An arginine on a helix near the N-terminus of the target, a thioesterase domain-containing protein from Dimargaritaceae, meets both CDR-H1 and CDR-H2 of the starting antibody Fv. All structures here are modeled, and every effect on binding is a prediction drawn from them.

Target: MPLHHVRTVFRRFIRHNGFDAAILAQLAIIEATPGRVVCQVPVQQENTNRLGTAHGGWLATIVDVAGSLSIASYGRDKTGVSVDINTSYLSAAKLGDMLTVDAVCLKLGRNLAFTQVDLKVGEKQVATGRHTKHLGGQPPHPAKPEPSS

Starting design: VH: DVQLQESGPSLVKPSQTLSLTCSVTGDSKKNQSSSWIRKFPGNRLEYMGFVNDVEFPKYNPSLKSRISITRDTSKNQYYLDLNSVTTEDTATYYCANTLLQYWGQGTLVTVSA VL: DIVLTQSPATLSVTPGNSVSLSCRASQSIGLRLHWYQQKSHESPRLLIKYASIRESGIPSRFSGSGSGTDFTLSINSVETEDFGMYFCQQKGPFHSTFGGGTKLEIK

Here is the predicted structure of the unmutated complex.
Amino acid sequence: MPLHHVRTVFRRFIRHNGFDAAILAQLAIIEATPGRVVCQVPVQQENTNRLGTAHGGWLATIVDVAGSLSIASYGRDKTGVSVDINTSYLSAAKLGDMLTVDAVCLKLGRNLAFTQVDLKVGEKQVATGRHTKHLGGQPPHPAKPEPSS
Amino acid sequence: DVQLQESGPSLVKPSQTLSLTCSVTGDSKKNQSSSWIRKFPGNRLEYMGFVNDVEFPKYNPSLKSRISITRDTSKNQYYLDLNSVTTEDTATYYCANTLLQYWGQGTLVTVSA
Amino acid sequence: DIVLTQSPATLSVTPGNSVSLSCRASQSIGLRLHWYQQKSHESPRLLIKYASIRESGIPSRFSGSGSGTDFTLSINSVETEDFGMYFCQQKGPFHSTFGGGTKLEIK
Repeated sequence: MPLHHVRTVFRRFIRHNGFDAAILAQLAIIEATPGRVVCQVPVQQENTNRLGTAHGGWLATIVDVAGSLSIASYGRDKTGVSVDINTSYLSAAKLGDMLTVDAVCLKLGRNLAFTQVDLKVGEKQVATGRHTKHLGGQPPHPAKPEPSS
Repeated sequence: DVQLQESGPSLVKPSQTLSLTCSVTGDSKKNQSSSWIRKFPGNRLEYMGFVNDVEFPKYNPSLKSRISITRDTSKNQYYLDLNSVTTEDTATYYCANTLLQYWGQGTLVTVSA
Repeated sequence: DIVLTQSPATLSVTPGNSVSLSCRASQSIGLRLHWYQQKSHESPRLLIKYASIRESGIPSRFSGSGSGTDFTLSINSVETEDFGMYFCQQKGPFHSTFGGGTKLEIK
């Protein structure tokens, strides 16, 4: 259920044939549970800087999109608008590497959602980011409640 | 490990539609999008197109008017339809993951009256 | 379309010797050049991606070089299992073309 829904939401991003389609068409969603999405995406030449490593802007876009998909994994059709995106770049990903993207919705509140996205090649952490979104006042869908902790 | 296997008719008549299925078994998480490639007599390879994880296809421009590549995620299957075939479409047809790391064994399709 | 021209069409070599196979692109493709081996009755096998990155499991005697329009696949000390067809491929984000191939055969 969450996987199908997340793919439907991502399909809308790609079908707009805009920025996301231009640079993330090869992103595949491999797992989804309420509040968590795992993706894979290869580093292709179009995704690299002049040094042959993954472009920081491209990695930040993955944080943007994957964070939004983690919100969608609760069954939401709309994931809101970005308030803040922070990305820390920890090590390089090289042309030809496969990135694993692990996105978690840390908190889904009434008006705000807080997400964290970790990007790795194998065990090497490439980047980590936080993405906070304003939900526009729409109450969370109760398909699966947030864990108590 | 991922295994891909092409299936479909080995003989198709001119003007008909060539329809092939690619079945994915094993660790299907490693094959979330697929490409179709064909090899003509004389060893020429032609990339035909792909369909991605969310069913968005891209096609070789020379085939765009006659080709459809689709998938059924619930069956882990990918489909190639090539309309209005001629004898020039006789080839061995392969499916592969989008990075072309994993290939099926190929299936020869002959277009003959 | 981007045309890839492979040369020579056929290359005869005695096992143990080294060879180089050429692929030229009709326009710059940066590093978007990949090399495949195909033996009789087998599917193509990816050898080199992005001009010079060897795929996992490919012997170190295979290497690739080049960028832009001129690319080379080198095989040091050819083994009997290496005979067959070699193809180059350029792959953009939405479309790809293959070269015409080089047949590597025993001298």

Numbering is sequential along each chain, and residues without a heavy-chain or light-chain label belong to the target. The arginine, Arg7, shares a helical face with Phe10, Arg11 and Ile14. The heavy chain covers this face and the stretch from Ala25 to Glu31, while the light chain meets Gln45, Glu46, Leu95 and Gly96.

## Mutant 1

The heavy-chain S33T/V54P mutant is predicted to bind far worse than the starting design, with no reliable pose. Heavy-chain Ser33 only grazes Gln26, but heavy-chain Val54, in CDR-H2, packs against Arg7, Phe10 and Arg11 and hydrogen-bonds to Arg11 through its backbone. Proline may distort this loop, although the two effects cannot be separated.

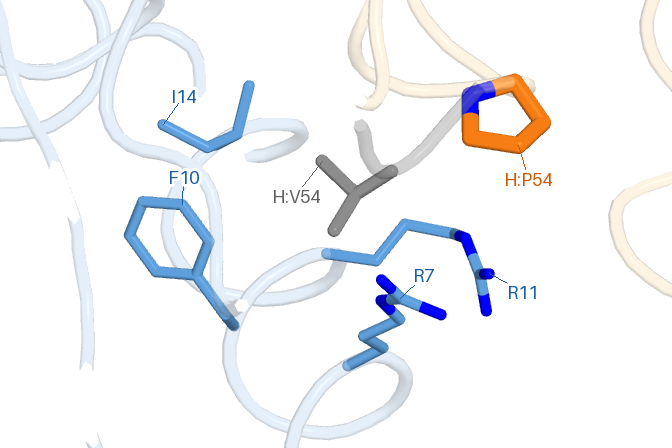
Heavy-chain V54P laid onto the earlier pose beside Arg7, Phe10, Arg11 and Ile14, with the old side chain gray, the new one orange and target residues blue. The close-ups each come from a single predicted structure, whose polar contacts are dashed; the description keeps to bonds found in a majority of the models.

## Mutant 2

For heavy-chain N31V with V54E, the computed verdict is strongly detrimental. The model cannot place the mutant with confidence. Heavy-chain Asn31, in CDR-H1, has no steady contact to lose. Glutamate might seem suited to the nearby arginines, but it replaces a valine lying against Phe10, where a charge is plausibly costly.

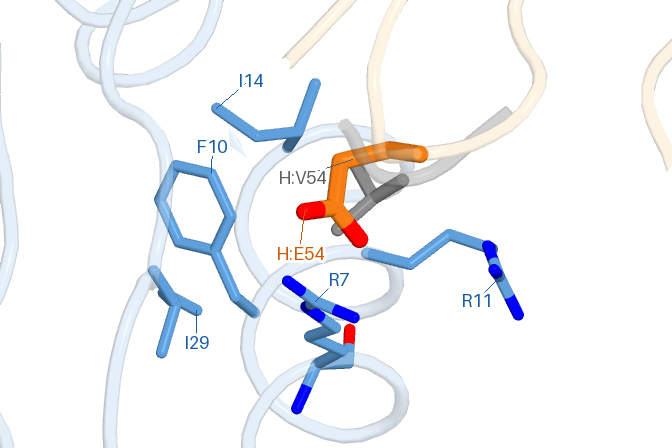
Heavy-chain V54E with Arg7, Phe10, Arg11, Ile14 and Ile29.

## Mutant 3

Heavy-chain N52W and L99A with light-chain I29N render the binder much less potent in the prediction, leaving its pose uncertain. Heavy-chain Asn52 hydrogen-bonds to the Ala25 backbone, an interaction the much larger tryptophan may be unable to keep. The other losses look smaller: heavy-chain Leu99 only brushes Pro42 and Met98, and light-chain Ile29 brushes Gln45.

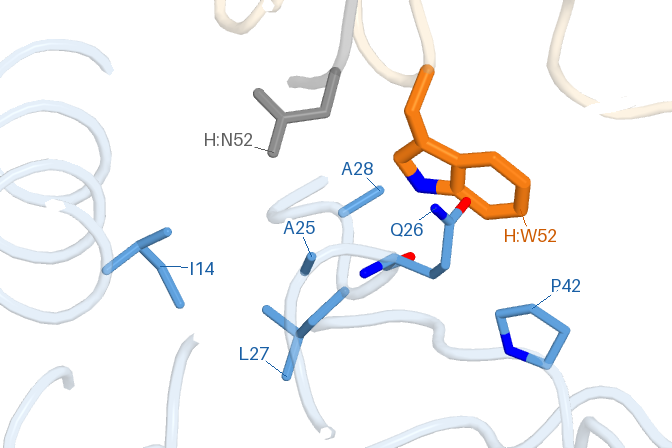
Heavy-chain N52W among Ile14, Ala25, Gln26, Leu27, Ala28 and Pro42.

## Mutant 4

The heavy-chain K29I/N31G mutant is dropped, as its predicted binding is far weaker. No dependable complex emerges. Isoleucine cannot reproduce the salt bridge from heavy-chain Lys29 to Glu31, and glycine may also loosen CDR-H1.

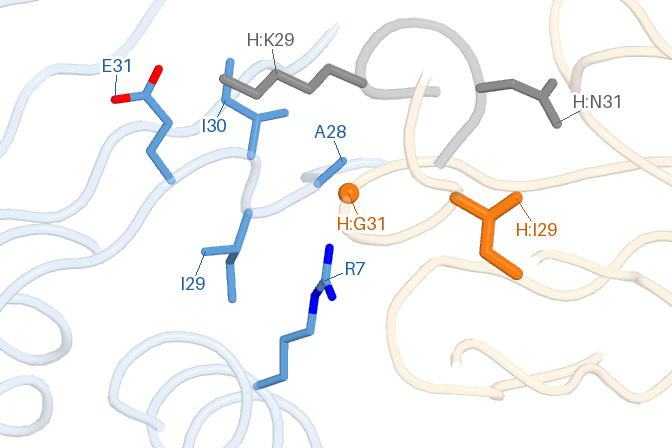
Heavy-chain K29I and N31G laid onto the earlier pose near Arg7, Ala28, Ile29, Ile30 and Glu31.

## Mutant 5

The heavy-chain V54E/T98G mutant is expected to bind much more weakly. Its placement is unresolved. Heavy-chain Thr98, in CDR-H3, makes only glancing contact with Gln26, so the loss of valine packing on the helix is the likelier cause, though glycine could alter the loop.

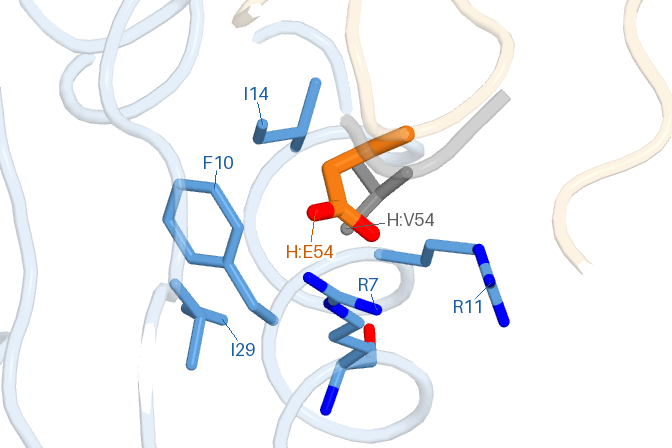
Heavy-chain V54E beside Arg7, Phe10, Arg11, Ile14 and Ile29.

## Mutant 6

Heavy-chain Q32N with V54E is judged highly detrimental to modeled binding, again without a trustworthy pose. Heavy-chain Gln32 hydrogen-bonds to Arg7 and rests on Ala28 and Ile30, which the shorter asparagine may not reach. V54E has now fared badly with three different partners, which implicates it without isolating it.

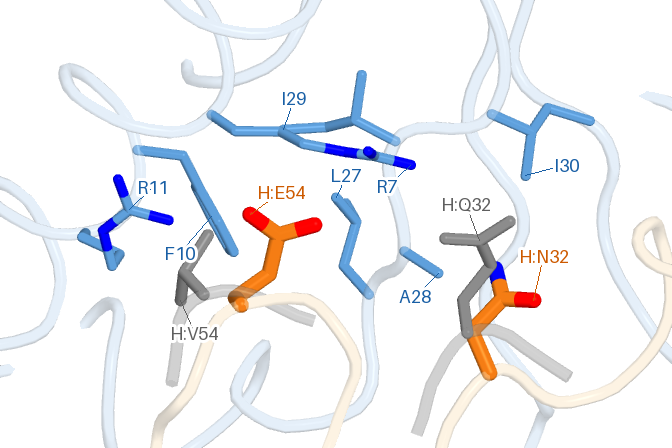
Heavy-chain V54E and Q32N near Arg7, Phe10, Arg11 and Leu27 to Ile30.

## Mutant 7

Light-chain R32F and F94Y sharply reduce predicted potency, and no binding mode is well supported. Light-chain Arg32, in CDR-L1, packs on Gln45 and Glu46, forms a backbone hydrogen bond to the former and a salt bridge with the latter. Phenylalanine lacks its charge and flexibility. Light-chain Phe94 has no persistent target contact, making it the less obvious cause.

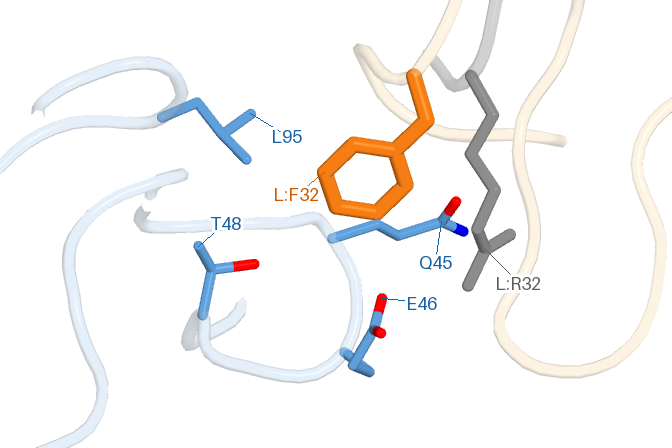
Light-chain R32F with Gln45, Glu46, Thr48 and Leu95.

## Mutant 8

The heavy-chain Q32E/N52L mutant is discarded, with far poorer computed binding and no clear pose. Leucine has no side-chain donor to replace the bond from heavy-chain Asn52 to the Ala25 backbone. Glutamate could pair with Arg7, but it also brings a charge to a position resting on nonpolar Ala28 and Ile30. Either substitution could be responsible.

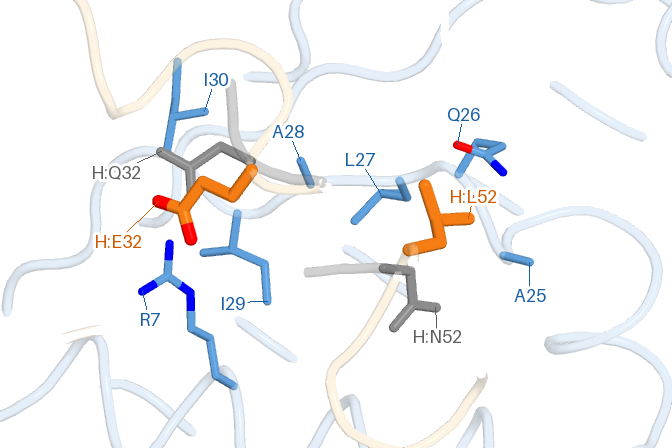
Heavy-chain Q32E and N52L laid onto the earlier pose near Arg7 and Ala25 to Ile30.

## Mutant 9

The heavy-chain S33A/F50L/D53G mutant probably binds far worse, and the model finds no convincing arrangement for it. Heavy-chain Ser33 and Phe50 only skim Gln26. Heavy-chain Asp53 does more, forming a salt bridge with Arg7, packing on Ala28 and hydrogen-bonding to the Ile29 backbone. Glycine removes that side chain entirely, a plausible source of the loss. The starting design remains the best design so far.

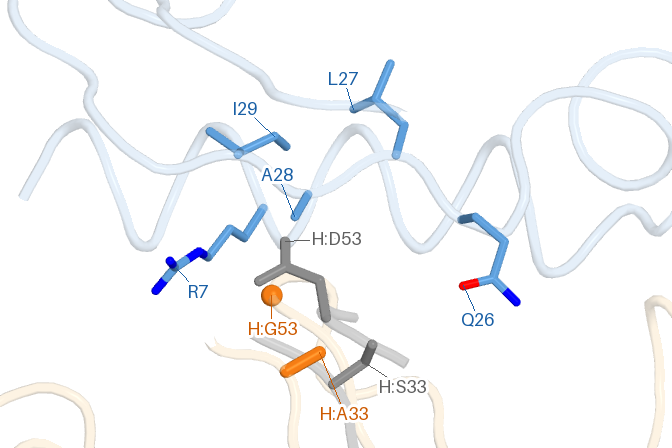
Heavy-chain D53G and S33A with Arg7 and Gln26 to Ile29.

## Mutant 10

For heavy-chain T98N with light-chain Y50W, the predicted verdict is beneficial. Heavy-chain Asn98 hydrogen-bonds to Gln26, which threonine scarcely reached. In CDR-L2, light-chain Trp50 keeps the tyrosine's packing on Leu95 and exchanges Gly96 for Gln44. The amide pairing and broader ring may together outweigh the loss of the backbone hydrogen bond from light-chain Arg32 to Gln45. Both substitutions are carried forward.

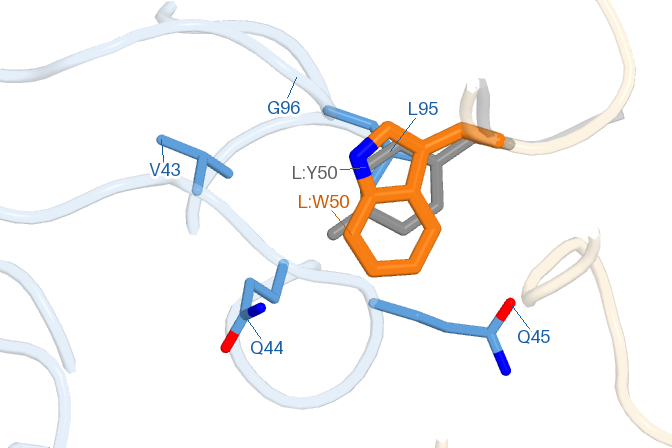
Light-chain Y50W with Val43, Gln44, Gln45, Leu95 and Gly96.

## Mutant 11

Heavy-chain F50W and F56Y with light-chain G30Q make the binder more potent in the model than mutant 10. Heavy-chain Trp50 packs on Gln26 and light-chain Gln30 on Gln45, where their smaller predecessors made only marginal contact. Heavy-chain Tyr56 preserves the aromatic packing on Ile14. Better filling of the interface may explain the gain, and all three substitutions join the best design so far.

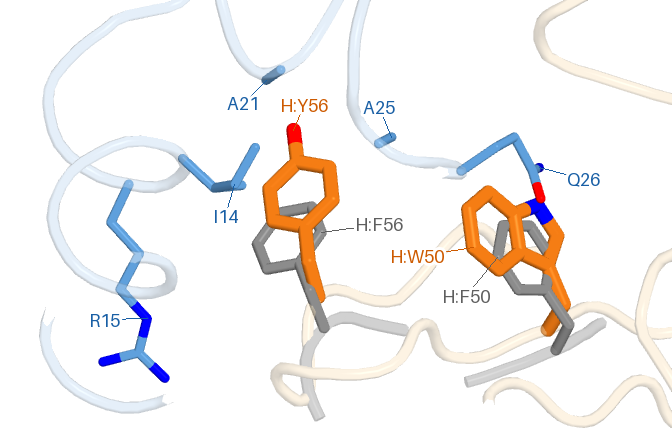
Heavy-chain F56Y and F50W with Ile14, Arg15, Ala21, Ala25 and Gln26.

## Mutant 12

The mutant combining heavy-chain K29W and light-chain R32T is dropped, with predicted binding far below that of mutant 11. Its pose is indeterminate. In mutant 11, heavy-chain Lys29 packs on Ile30 and Glu31 and forms a salt bridge with Glu31, while light-chain Arg32 packs on Gln45. Both substitutions remove a long, positive side chain, echoing mutants 4 and 7, but their separate costs are unknown.

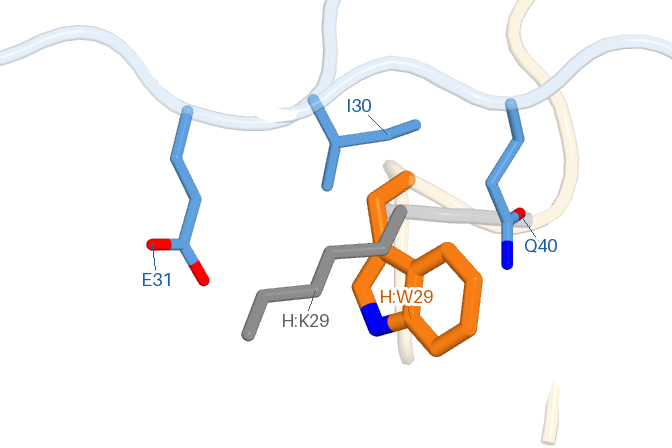
Heavy-chain K29W with Ile30, Glu31 and Gln40.

## Mutant 13

The mutant with heavy-chain N98Y and light-chain L33V is predicted to bind better than mutant 11. Heavy-chain Tyr98 gives up the asparagine's hydrogen bond to Gln26 but packs on both Gln26 and Gln44 and hydrogen-bonds to Gln44. Heavy-chain Ser33 now bonds to Gln26 instead. Light-chain position 33 makes no steady contact before or after, so the tyrosine's reach is the likelier explanation, though it is not tested alone. Both substitutions are retained.

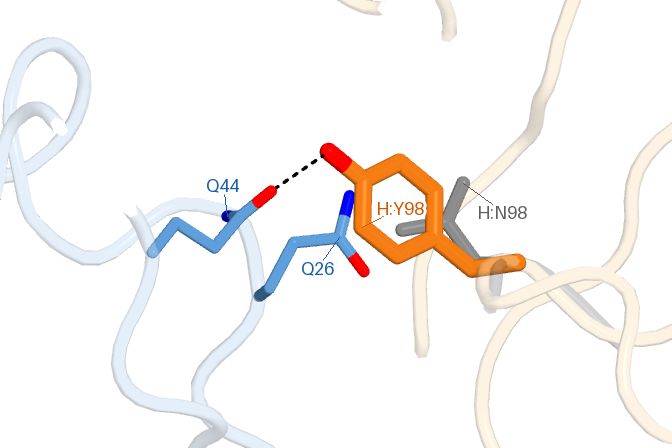
Heavy-chain N98Y with Gln26 and Gln44.

## Mutant 14

Heavy-chain S33H with D53Q is judged beneficial to computed binding relative to mutant 13. Heavy-chain His33 replaces the serine's hydrogen bond to Gln26 with one to that residue's backbone, and packs on Gln26 and Ala28. Heavy-chain Gln53 loses the salt bridge to Arg7 but keeps the bond to the Ile29 backbone and packs on Arg7, Ala28 and Ile29. Heavy-chain Trp50 and Tyr56 also gain contact with Ala25. The charge at heavy-chain position 53 thus appears dispensable here, suggesting that any cost of glycine in mutant 9 lies more in lost packing and hydrogen bonding. Both substitutions are kept.

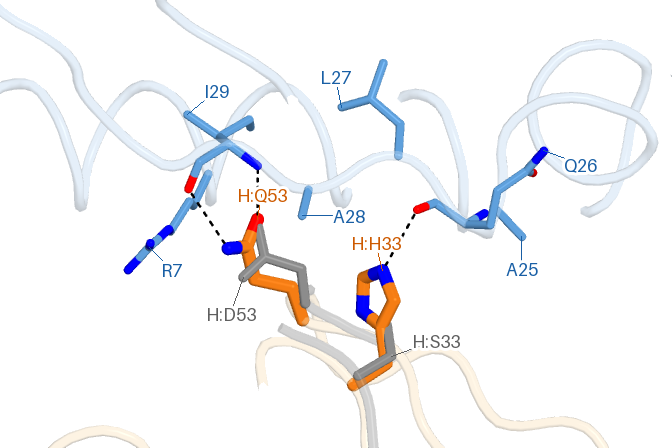
Heavy-chain D53Q and S33H with Arg7 and Ala25 to Ile29.

## The resulting design

Mutant 14 is the best overall, with a confidently modeled interface and predicted binding far better than at the start. It carries heavy-chain S33H, F50W, D53Q, F56Y and T98Y, and light-chain G30Q, L33V and Y50W.

Final design: VH: DVQLQESGPSLVKPSQTLSLTCSVTGDSKKNQHSSWIRKFPGNRLEYMGWVNQVEYPKYNPSLKSRISITRDTSKNQYYLDLNSVTTEDTATYYCANYLLQYWGQGTLVTVSA VL: DIVLTQSPATLSVTPGNSVSLSCRASQSIQLRVHWYQQKSHESPRLLIKWASIRESGIPSRFSGSGSGTDFTLSINSVETEDFGMYFCQQKGPFHSTFGGGTKLEIK

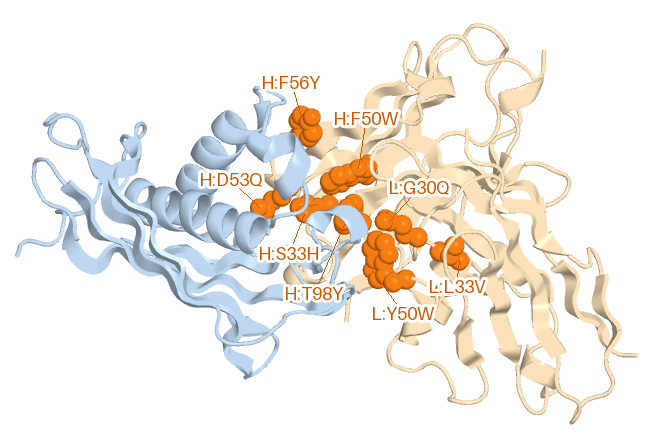
The final complex, with the target pale blue, the binder pale orange and side chains that differ from the start as orange spheres.

## What the target wants

On the helix, the predictions favor a compact nonpolar heavy-chain Val54 against Arg7, Phe10 and Arg11, an acidic heavy-chain Glu55 paired with Arg11, and an aromatic heavy-chain Tyr56 that covers Ile14 and hydrogen-bonds to Asn17. From Ala25 to Ile29 they favor donors to the target backbone, namely heavy-chain Asn52, His33 and Gln53, with heavy-chain Gln32 lying over Ala28 and Ile30.

The loops suit large aromatics: heavy-chain Trp50 at Ala25, heavy-chain Tyr98 across Gln26 and Gln44, and light-chain Trp50 on Gln44, Gln45 and Leu95. Light-chain Gln30 and Leu31 add contacts at Gln45. The acidic Glu31 and Glu46 call for long, positive partners, supplied by heavy-chain Lys29 and light-chain Arg32.

The predictions disfavor removing those positive residues, placing glutamate or proline at heavy-chain position 54, putting a large hydrophobe at heavy-chain position 52, or reducing heavy-chain position 53 to glycine. Every mutant combines substitutions, so each of these preferences remains an inference.